# An antibody Fv against the helical face of an ESAT-6-like protein

The starting design is an antibody Fv that sits across the helices of an ESAT-6-like protein from Bacillota. Every structure and binding outcome here comes from computational prediction, not measurement.

Target: MKISVDYSEVYQASVYVKNKADSYNDLIQNLYKRVEQMQSIWQGVDHLAFQNQLEEFRPSLNEMYQVILEYSHVLKQTASVYEKLQQDRVQQAKLLL

Starting design: VH: QVQLVQSGAEVKKPGSSVKVSCKASGGNSVVPYYSWVRQAPGQGLEWMGGIYIFSDRTNYAQKFQGRVTITADESTSTAYMELSSLRSEDTAVYYCAREAFYRRTMVMDVWGKGTTVTVSS VL: QSVLTQPPSVSAAPGQKVTISCSGSSSKIGLPYVSWYQQLPGTAPKLLIYDNNNRPSGIPDRFSGSKSGTSATLGITGLQTGDEADYYCGTQGFIGTPGVVFGGGTKLTVL

The predicted pose of the binder on its target:
């Protein structure tokens, strides 16, 4: 029984993960943009405290974006390695003919 | 250890463009974000912009918006910065740097040696 | 004008202590997390301090950082002639986002 990795499916998974990372990043940017826009209708110490607390979360959210992007890159490189390996094995099989 | 290798010095005329490259080499460290920083003679450091190499998303300093274009080639681990409509005040050393998270902030922890661009007639 | 204000120069003798200040101009965001960079003559900058007071590996403990309110301070003890450099503070426009807003820089002279 031959078991083969479909490297095009791994590659498509990498693209899916990248697209989800980008959507996640857009959501984060929109969240912070909306909080900044609330400044015109929400004044005083309560808004400043909330905004400061939200700013403390931002680094972790941005780091997660970068981590997810790096995971997508690993999937993409893995797919490329398997594609090259399969092409090399096919070429070697052709030489036996 | 990761090293950032930049392209060589350039002499340019006013009104032209320059494209500087920055290639990550050595070590196994990933460079997910390349930043570009310039320094005119006798002046301070000035962030120009950068790129997330895996998403091609860019950030530009407002001062350079419209004149700078930052691109990347993920397959070669190389970022490029192109500055157009050059003026004599664009004479500077142009650095690339890796930005990485150190606990809560992104900092520039690996720097290229710089590329001198001279703009003169 | 720079958002971060540094003195243009400082000087001290070998073996002494020097401090370099970095002041924020915006009270809305302050200076939440400050980094410091050393630029030796003719070389690229090097990360010296991150997250207000942490040293990356390889930076000797005679370099220190602190932050109070909208002001940050780089301290250097046991000054050596090799410490003669330009020193830049840096912060981010938004915490955890790319890009560093640099101070104007401080030239340290060791006499």
């Amino acid at each position: 029984m031959k078991i083969s990795v479909d490297y095009s499916e791994v590659y498509q998974a990498s693209v899916y993960v990248k697209n989800k990372a980008d959507s996640y990043n857009d959501l984060i940017q929109n969240l912070y943009k909306r909080v900044e826009q609330m400044q015109s209708i929400w004044q005083g110490v309560d808004h400043l405290a909330f905004q400061n607390q939200l700013e403390e979360f931002r680094p972790s959210l941005n780091e997660m974006y970068q981590v997810i992007l790096e995971y997508s890159h690993v999937l993409k490189q893995t797919a490329s390695v398997y594609e090259k390996l399969q092409q090399d094995r096919v070429q070697q099989a052709k030489l036996l003919l | 250890q990761v090293q950032l290798v930049q392209s060589g010095a350039e002499v340019k005329k006013p009104g032209s463009s320059v494209k500087v490259s920055c290639k990550a080499s050595g070590g196994n460290s990933v460079v997910p974000y390349y930043s570009w920083v310039r320094q005119a003679p006798g002046q301070g450091l000035e962030w120009m912009g950068g790129i997330y190499i895996f998403s091609d998303r860019t950030n530009y300093a407002q001062k350079f918006q419209g004149r700078v274009t930052i691109t990347a080639d993920e397959s070669t681990s190389t970022a490029y910065m192109e500055l157009s409509s050059l003026r004599s005040e664009d004479t500077a050393v142009y650095y690339c740097a890796r930005e990485a998270f150190y606990r809560r902030t992104m900092v520039m922890d690996v720097w290229g040696k710089g590329t001198t661009v001279t703009v003169s007639s | 004008q720079s958002v971060l204000t540094q003195p243009p120069s400082v000087s001290a003798a070998p073996g002494q202590k020097v401090t370099i200040s970095c002041s924020g101009s915006s009270s809305k965001i302050g200076l939440p997390y400050v980094s410091w960079y050393q630029q030796l003559p003719g070389t690229a900058p090097k990360l010296l301090i991150y997250d207000n007071n942490n040293r990356p590996s390889g930076i000797p403990d005679r370099f220190s950082g602190s932050k109070s309110g909208t002001s940050a301070t780089l301290g250097i003890t046991g000054l050596q002639t090799g410490d003669e450099a330009d020193y830049y503070c840096g912060t981010q426009g938004f915490i955890g986002t790319p890009g560093v807003v640099f101070g104007g820089g401080t030239k340290l002279t060791v006499l």

Numbering runs sequentially along each chain. In CDR-H2, heavy-chain Y52, F54 and S55 gather around target L69, while heavy-chain R57 forms salt bridges with target D22 and D26. Heavy-chain E74 reaches from the framework to target H73 and K76. Heavy-chain P32 rests on target Q66, and heavy-chain F101 lies over target P59, N62, E63 and Q66. Light-chain F94, I95 and G96 meet target R58, P59 and N62, respectively.

Each mutant is compared with the baseline, the best design so far.

## The heavy-chain loops along the target helix

The heavy-chain F101→E mutant is predicted to associate far less readily than the baseline. The phenylalanine in CDR-H3 covers target P59, N62, E63 and Q66, whereas the mutant cannot be placed with confidence. Glutamate removes a broad ring and brings negative charge near target E63, and either could be responsible.

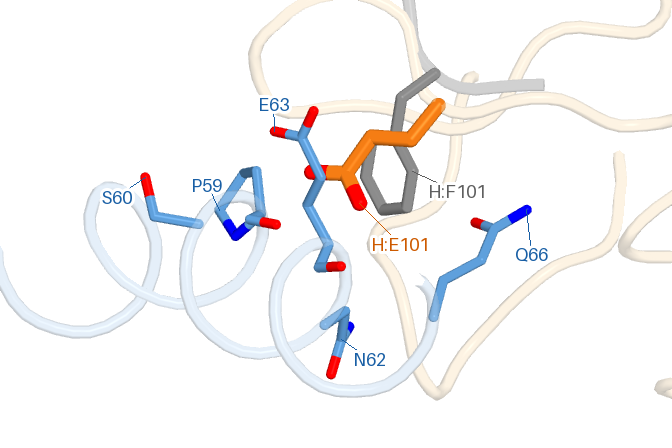
Heavy-chain F101→E overlaid on the baseline pose, with the old side chain gray, the new one orange, and target P59, N62, E63 and Q66 blue. Dashes in these pictures mark polar contacts in a single prediction; only those that persist from model to model count as bonds in the text.

The bottom line on heavy-chain F54→N is poorer predicted binding. This CDR-H2 ring lies against target L69, E70 and H73, and with asparagine no reliable pose emerges. A small polar amide is probably a poor cover for the leucine and histidine.

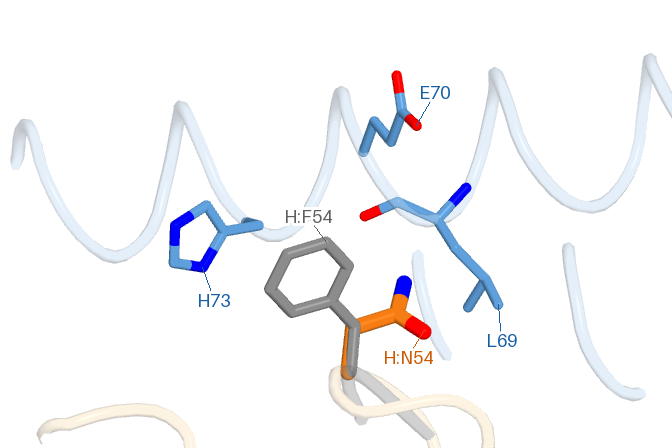
Heavy-chain F54→N on the baseline pose, beside target L69, E70 and H73.

Modeling suggests that heavy-chain S55→T costs a great deal of affinity. The serine hydrogen-bonds to target Y65 and sits against L69; the mutant's placement is uncertain. Threonine keeps the hydroxyl, so I suspect its extra methyl crowds the site or turns that hydroxyl away.

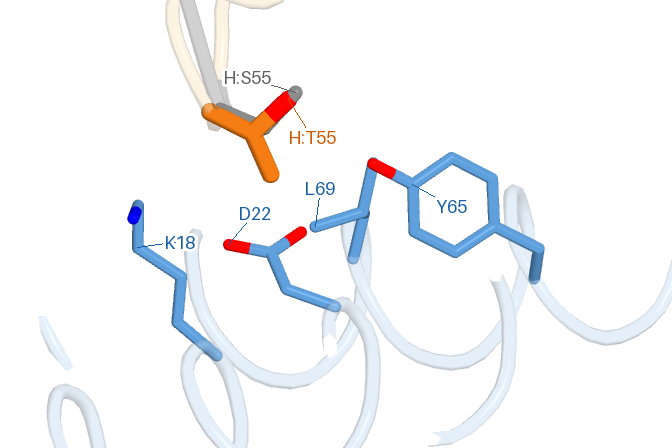
Heavy-chain S55→T on the baseline pose, with target K18, D22, Y65 and L69.

With heavy-chain P32→K, computed affinity trails the baseline by a wide margin. The CDR-H1 proline leans on target Q66, and the lysine version finds no convincing pose. Although target E70 is nearby, a long charged chain apparently cannot replace this compact nonpolar contact.

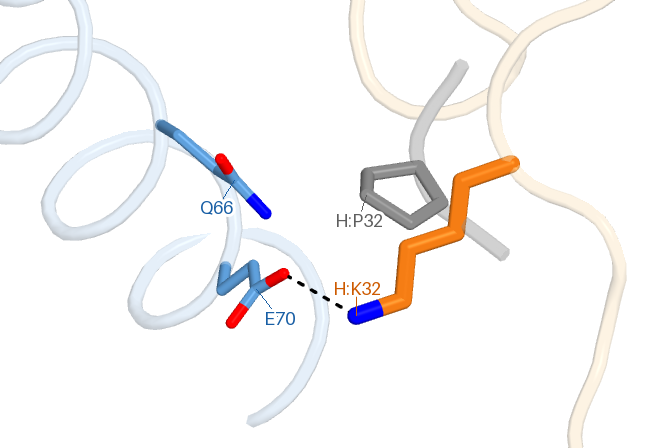
Heavy-chain P32→K beside target Q66 and E70.

Carrying heavy-chain M106→W, the Fv is expected to bind far worse. This CDR-H3 methionine only grazes target Q66, and the mutant has no dependable pose, so the contacts explain little. An indole may be too bulky for the loop's own packing.

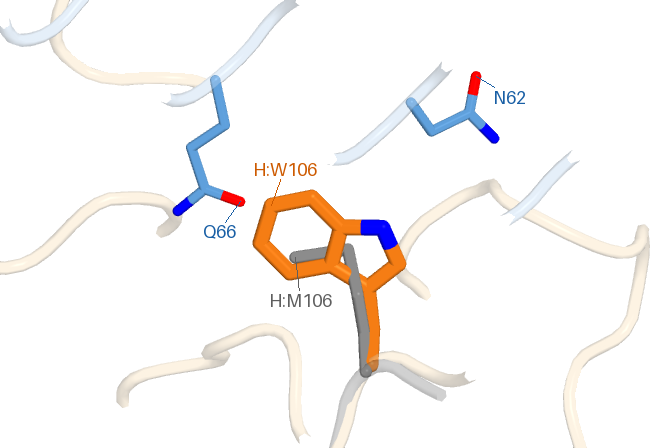
Heavy-chain M106→W on the baseline pose, near target N62 and Q66.

The heavy-chain F101→Y mutant is predicted to associate more readily, and it becomes the baseline. Tyrosine stays on target N62, E63 and Q66 but gives up P59, while heavy-chain R104 gains a salt bridge to target E56. A hydroxyl-bearing ring plausibly suits this polar patch, though no hydrogen bond from it appears. Some of the benefit may come from the loop settling differently.

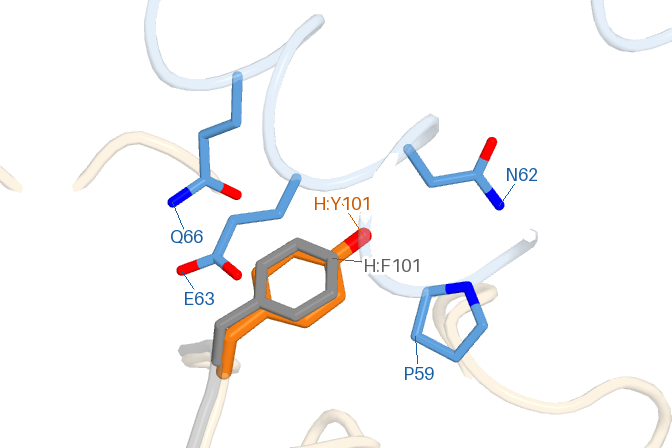
Heavy-chain F101→Y among target P59, N62, E63 and Q66.

## The heavy-chain arginines and the surrounding loops

For heavy-chain F54→D + heavy-chain R104→P + light-chain G96→N, the verdict is much poorer predicted binding. In the baseline, heavy-chain F54 covers target L69, E70 and H73. Heavy-chain R104 holds target E56 by a salt bridge and a hydrogen bond to its backbone, and also touches target P59. The light-chain G96 backbone bonds to target N62. The mutant cannot be placed reliably. An acid near target E70, a lost cation and a less flexible CDR-L3 are all suspects that this mutant cannot separate.

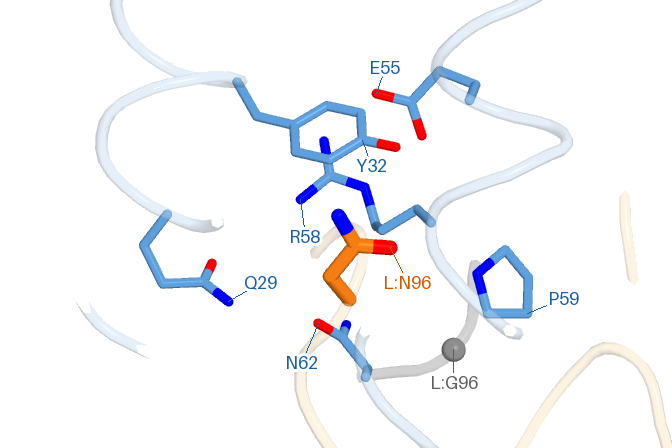
Light-chain G96→N on the baseline pose, with target Y32, R58, P59 and N62.

Modeling suggests that heavy-chain M106→N sharply lowers affinity. Again the methionine's only contact is a brush with target Q66, and again the mutant's pose is unresolved. Since a bulky aromatic and a small amide both fare badly, the flexible nonpolar chain may help shape CDR-H3.

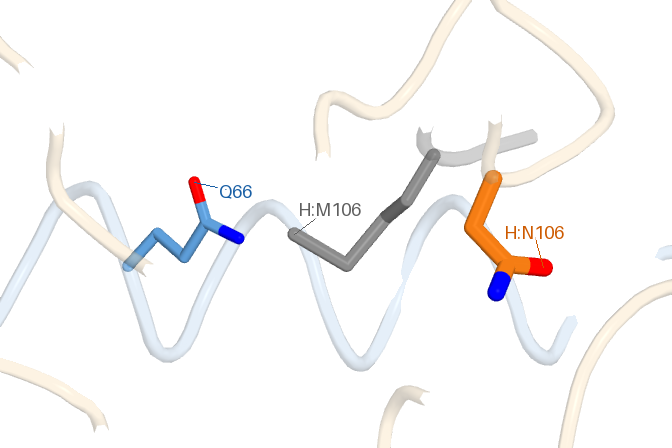
Heavy-chain M106→N next to target Q66.

The affinity computed for heavy-chain R57→K falls far below the baseline's. The arginine lies against target D22 and pairs with D26, while lysine yields no trustworthy arrangement. Charge is conserved, so the reach and flat hydrogen-bonding group of arginine probably matter.

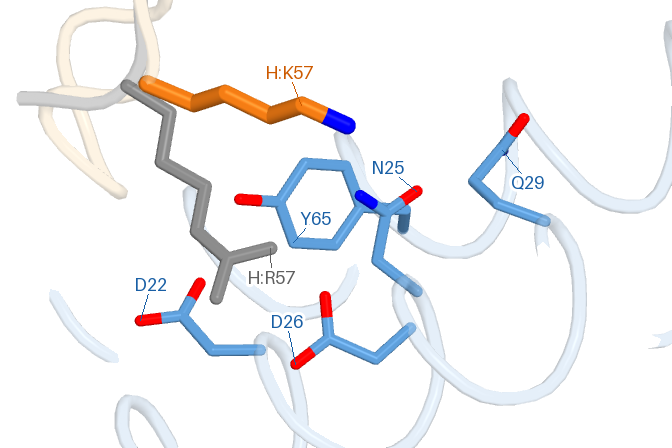
Heavy-chain R57→K on the baseline pose, facing target D22, N25 and D26.

Carrying heavy-chain R57→T + heavy-chain Y101→F + light-chain L31→F, the Fv is expected to bind much worse. The swaps remove the arginine at target D22 and D26 and undo the tyrosine over target N62, E63 and Q66; light-chain L31 has no stable contact to lose. No clear pose results. Earlier mutants make both heavy-chain swaps suspect, leaving the light-chain one unjudged.

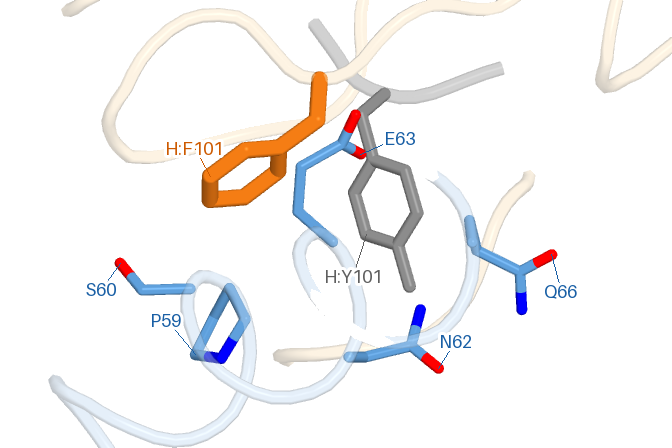
Heavy-chain Y101→F with target P59, N62, E63 and Q66.

The mutant with heavy-chain Y101→W + light-chain L31→N + light-chain Y33→L is predicted to associate far less readily. Beforehand, heavy-chain Y101 covers target N62, E63 and Q66, light-chain Y33 skims target E56, and light-chain L31 has no lasting partner. Afterward the pose is uncertain. Tryptophan may be too large, but the two CDR-L1 swaps could equally be responsible.

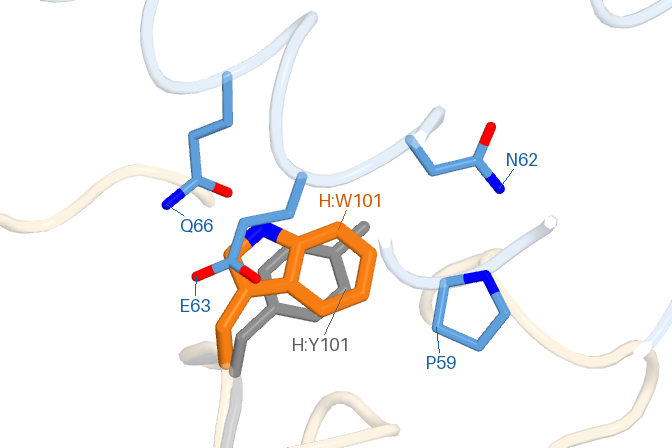
Heavy-chain Y101→W on the baseline pose, over target P59, N62, E63 and Q66.

Heavy-chain R57→N comes down to far poorer predicted binding. The arginine's hold on target D22 and D26 gives way to a complex that cannot be modelled confidently. Asparagine is short and neutral, which fits the idea that these acids need both charge and reach.

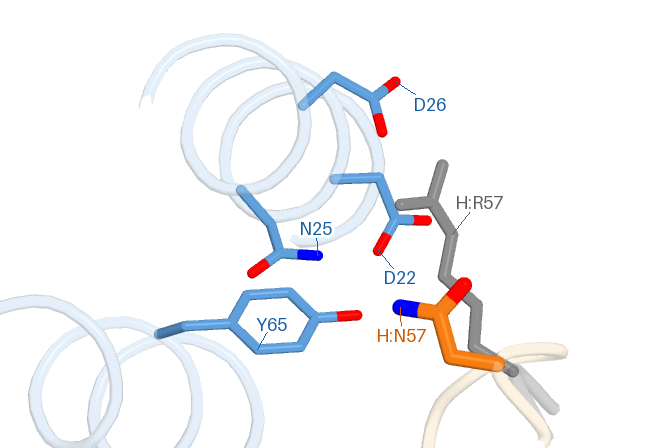
Heavy-chain R57→N on the baseline pose, near target D22, N25, D26 and Y65.

With heavy-chain R57→K + heavy-chain R104→Y + light-chain I29→N, modeling suggests a large loss of affinity. The two arginines supply salt bridges to target D26 and E56, respectively, while light-chain I29 just reaches target N52. The mutant has no settled placement. The lysine swap is damaging alone, so we learn little about the other two.

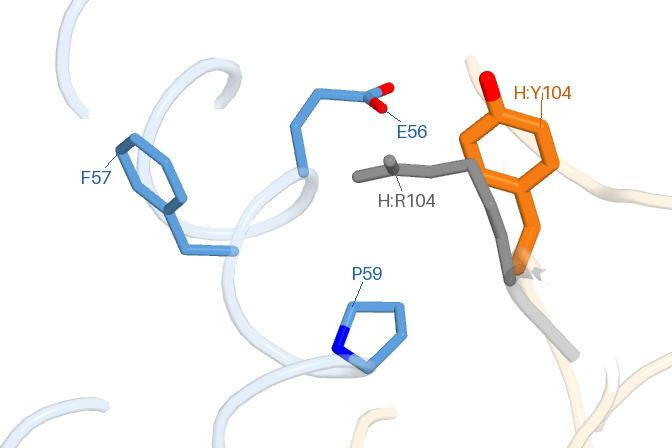
Heavy-chain R104→Y on the baseline pose, beside target E56, F57 and P59.

## The light-chain edge and the surface around target Q66

The computed affinity of light-chain T97→V trails the baseline's. Both side chains make only glancing contact from CDR-L3 with target R58 and N62, but the mutant loses the salt bridge between heavy-chain R104 and target E56. Replacing a hydroxyl with a methyl may therefore act indirectly, through the way the loops sit together.

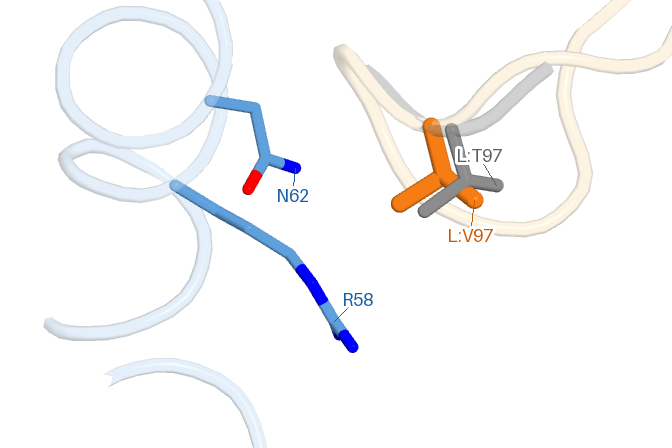
Light-chain T97→V beside target R58 and N62.

Carrying heavy-chain P32→I + heavy-chain E99→L + light-chain G30→Y, the Fv is expected to bind far better, and all three swaps are kept. Isoleucine rests on target Q66 and E70, as the proline does in the baseline. Leucine lightly touches target Q66, where the glutamate has no steady contact. The light-chain tyrosine replaces an unengaged glycine, lying against target N52 and E56 and hydrogen-bonding to E56.

The pose also shifts. Heavy-chain Y52 gains target Q66, and heavy-chain Y101 and M106 gain target P59. Heavy-chain F54 leaves target L69 and E70, and heavy-chain E74 stops packing against target H73 while keeping its hydrogen bond. The new tyrosine contact and the removal of an acid near an acidic surface are both plausible contributors, but no swap is tested alone.

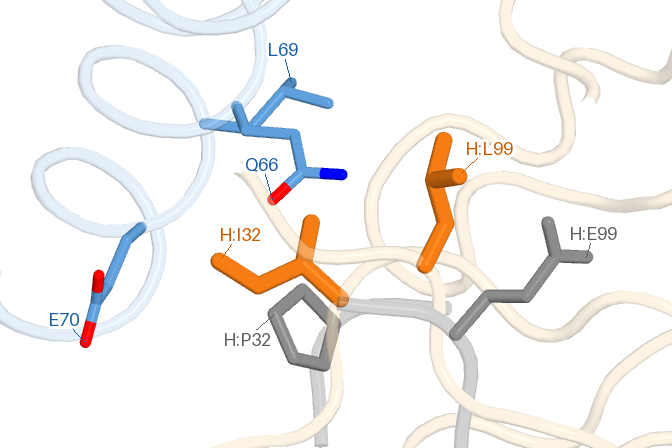
Heavy-chain P32→I + heavy-chain E99→L with target Q66, L69 and E70.

## The whole interface

The best design overall carries heavy-chain P32→I + E99→L + F101→Y together with light-chain G30→Y. It is predicted to bind far better than the start, with a confidently modelled interface.

Final design: VH: QVQLVQSGAEVKKPGSSVKVSCKASGGNSVVIYYSWVRQAPGQGLEWMGGIYIFSDRTNYAQKFQGRVTITADESTSTAYMELSSLRSEDTAVYYCARLAYYRRTMVMDVWGKGTTVTVSS VL: QSVLTQPPSVSAAPGQKVTISCSGSSSKIYLPYVSWYQQLPGTAPKLLIYDNNNRPSGIPDRFSGSKSGTSATLGITGLQTGDEADYYCGTQGFIGTPGVVFGGGTKLTVL

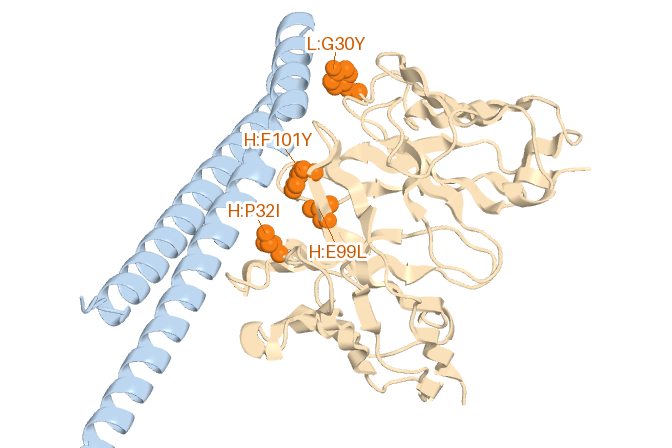
The whole final complex, with the target pale blue, the Fv pale orange and the side chains that differ from the start as orange spheres.

At the center, the predictions favor an aromatic ring at heavy-chain 101 over target P59, N62, E63 and Q66. Tyrosine is the best tried, and its gain is the only one isolated by a single swap. Nearby they favor methionine at heavy-chain 106, which ends up against target P59 and N62. In CDR-H2 they favor arginine at heavy-chain 57 for target D22 and D26, a small serine at heavy-chain 55 for target Y65, and phenylalanine at heavy-chain 54 for target H73. Heavy-chain Y52 and E74 also contribute contacts but are never varied.

Nonpolar side chains at heavy-chain 32 and 99 and tyrosine at light-chain 30 are favored as a set. In that pose, light-chain Y30, P32 and Y33 surround target E56, and heavy-chain R104 is no longer among the main contacts. Light-chain Q92 hydrogen-bonds to target E55, light-chain I95 meets target Y32, and the backbones of light-chain G93, F94 and T97 hold target R58.

On the heavy chain, the predictions argue against an acid at 101, lysine at 32, asparagine at 54, 57 or 106, and tryptophan at 106. They also warn against assuming that a similar side chain will do: heavy-chain R57→K, heavy-chain S55→T and light-chain T97→V all look conservative, and all lower the predicted affinity.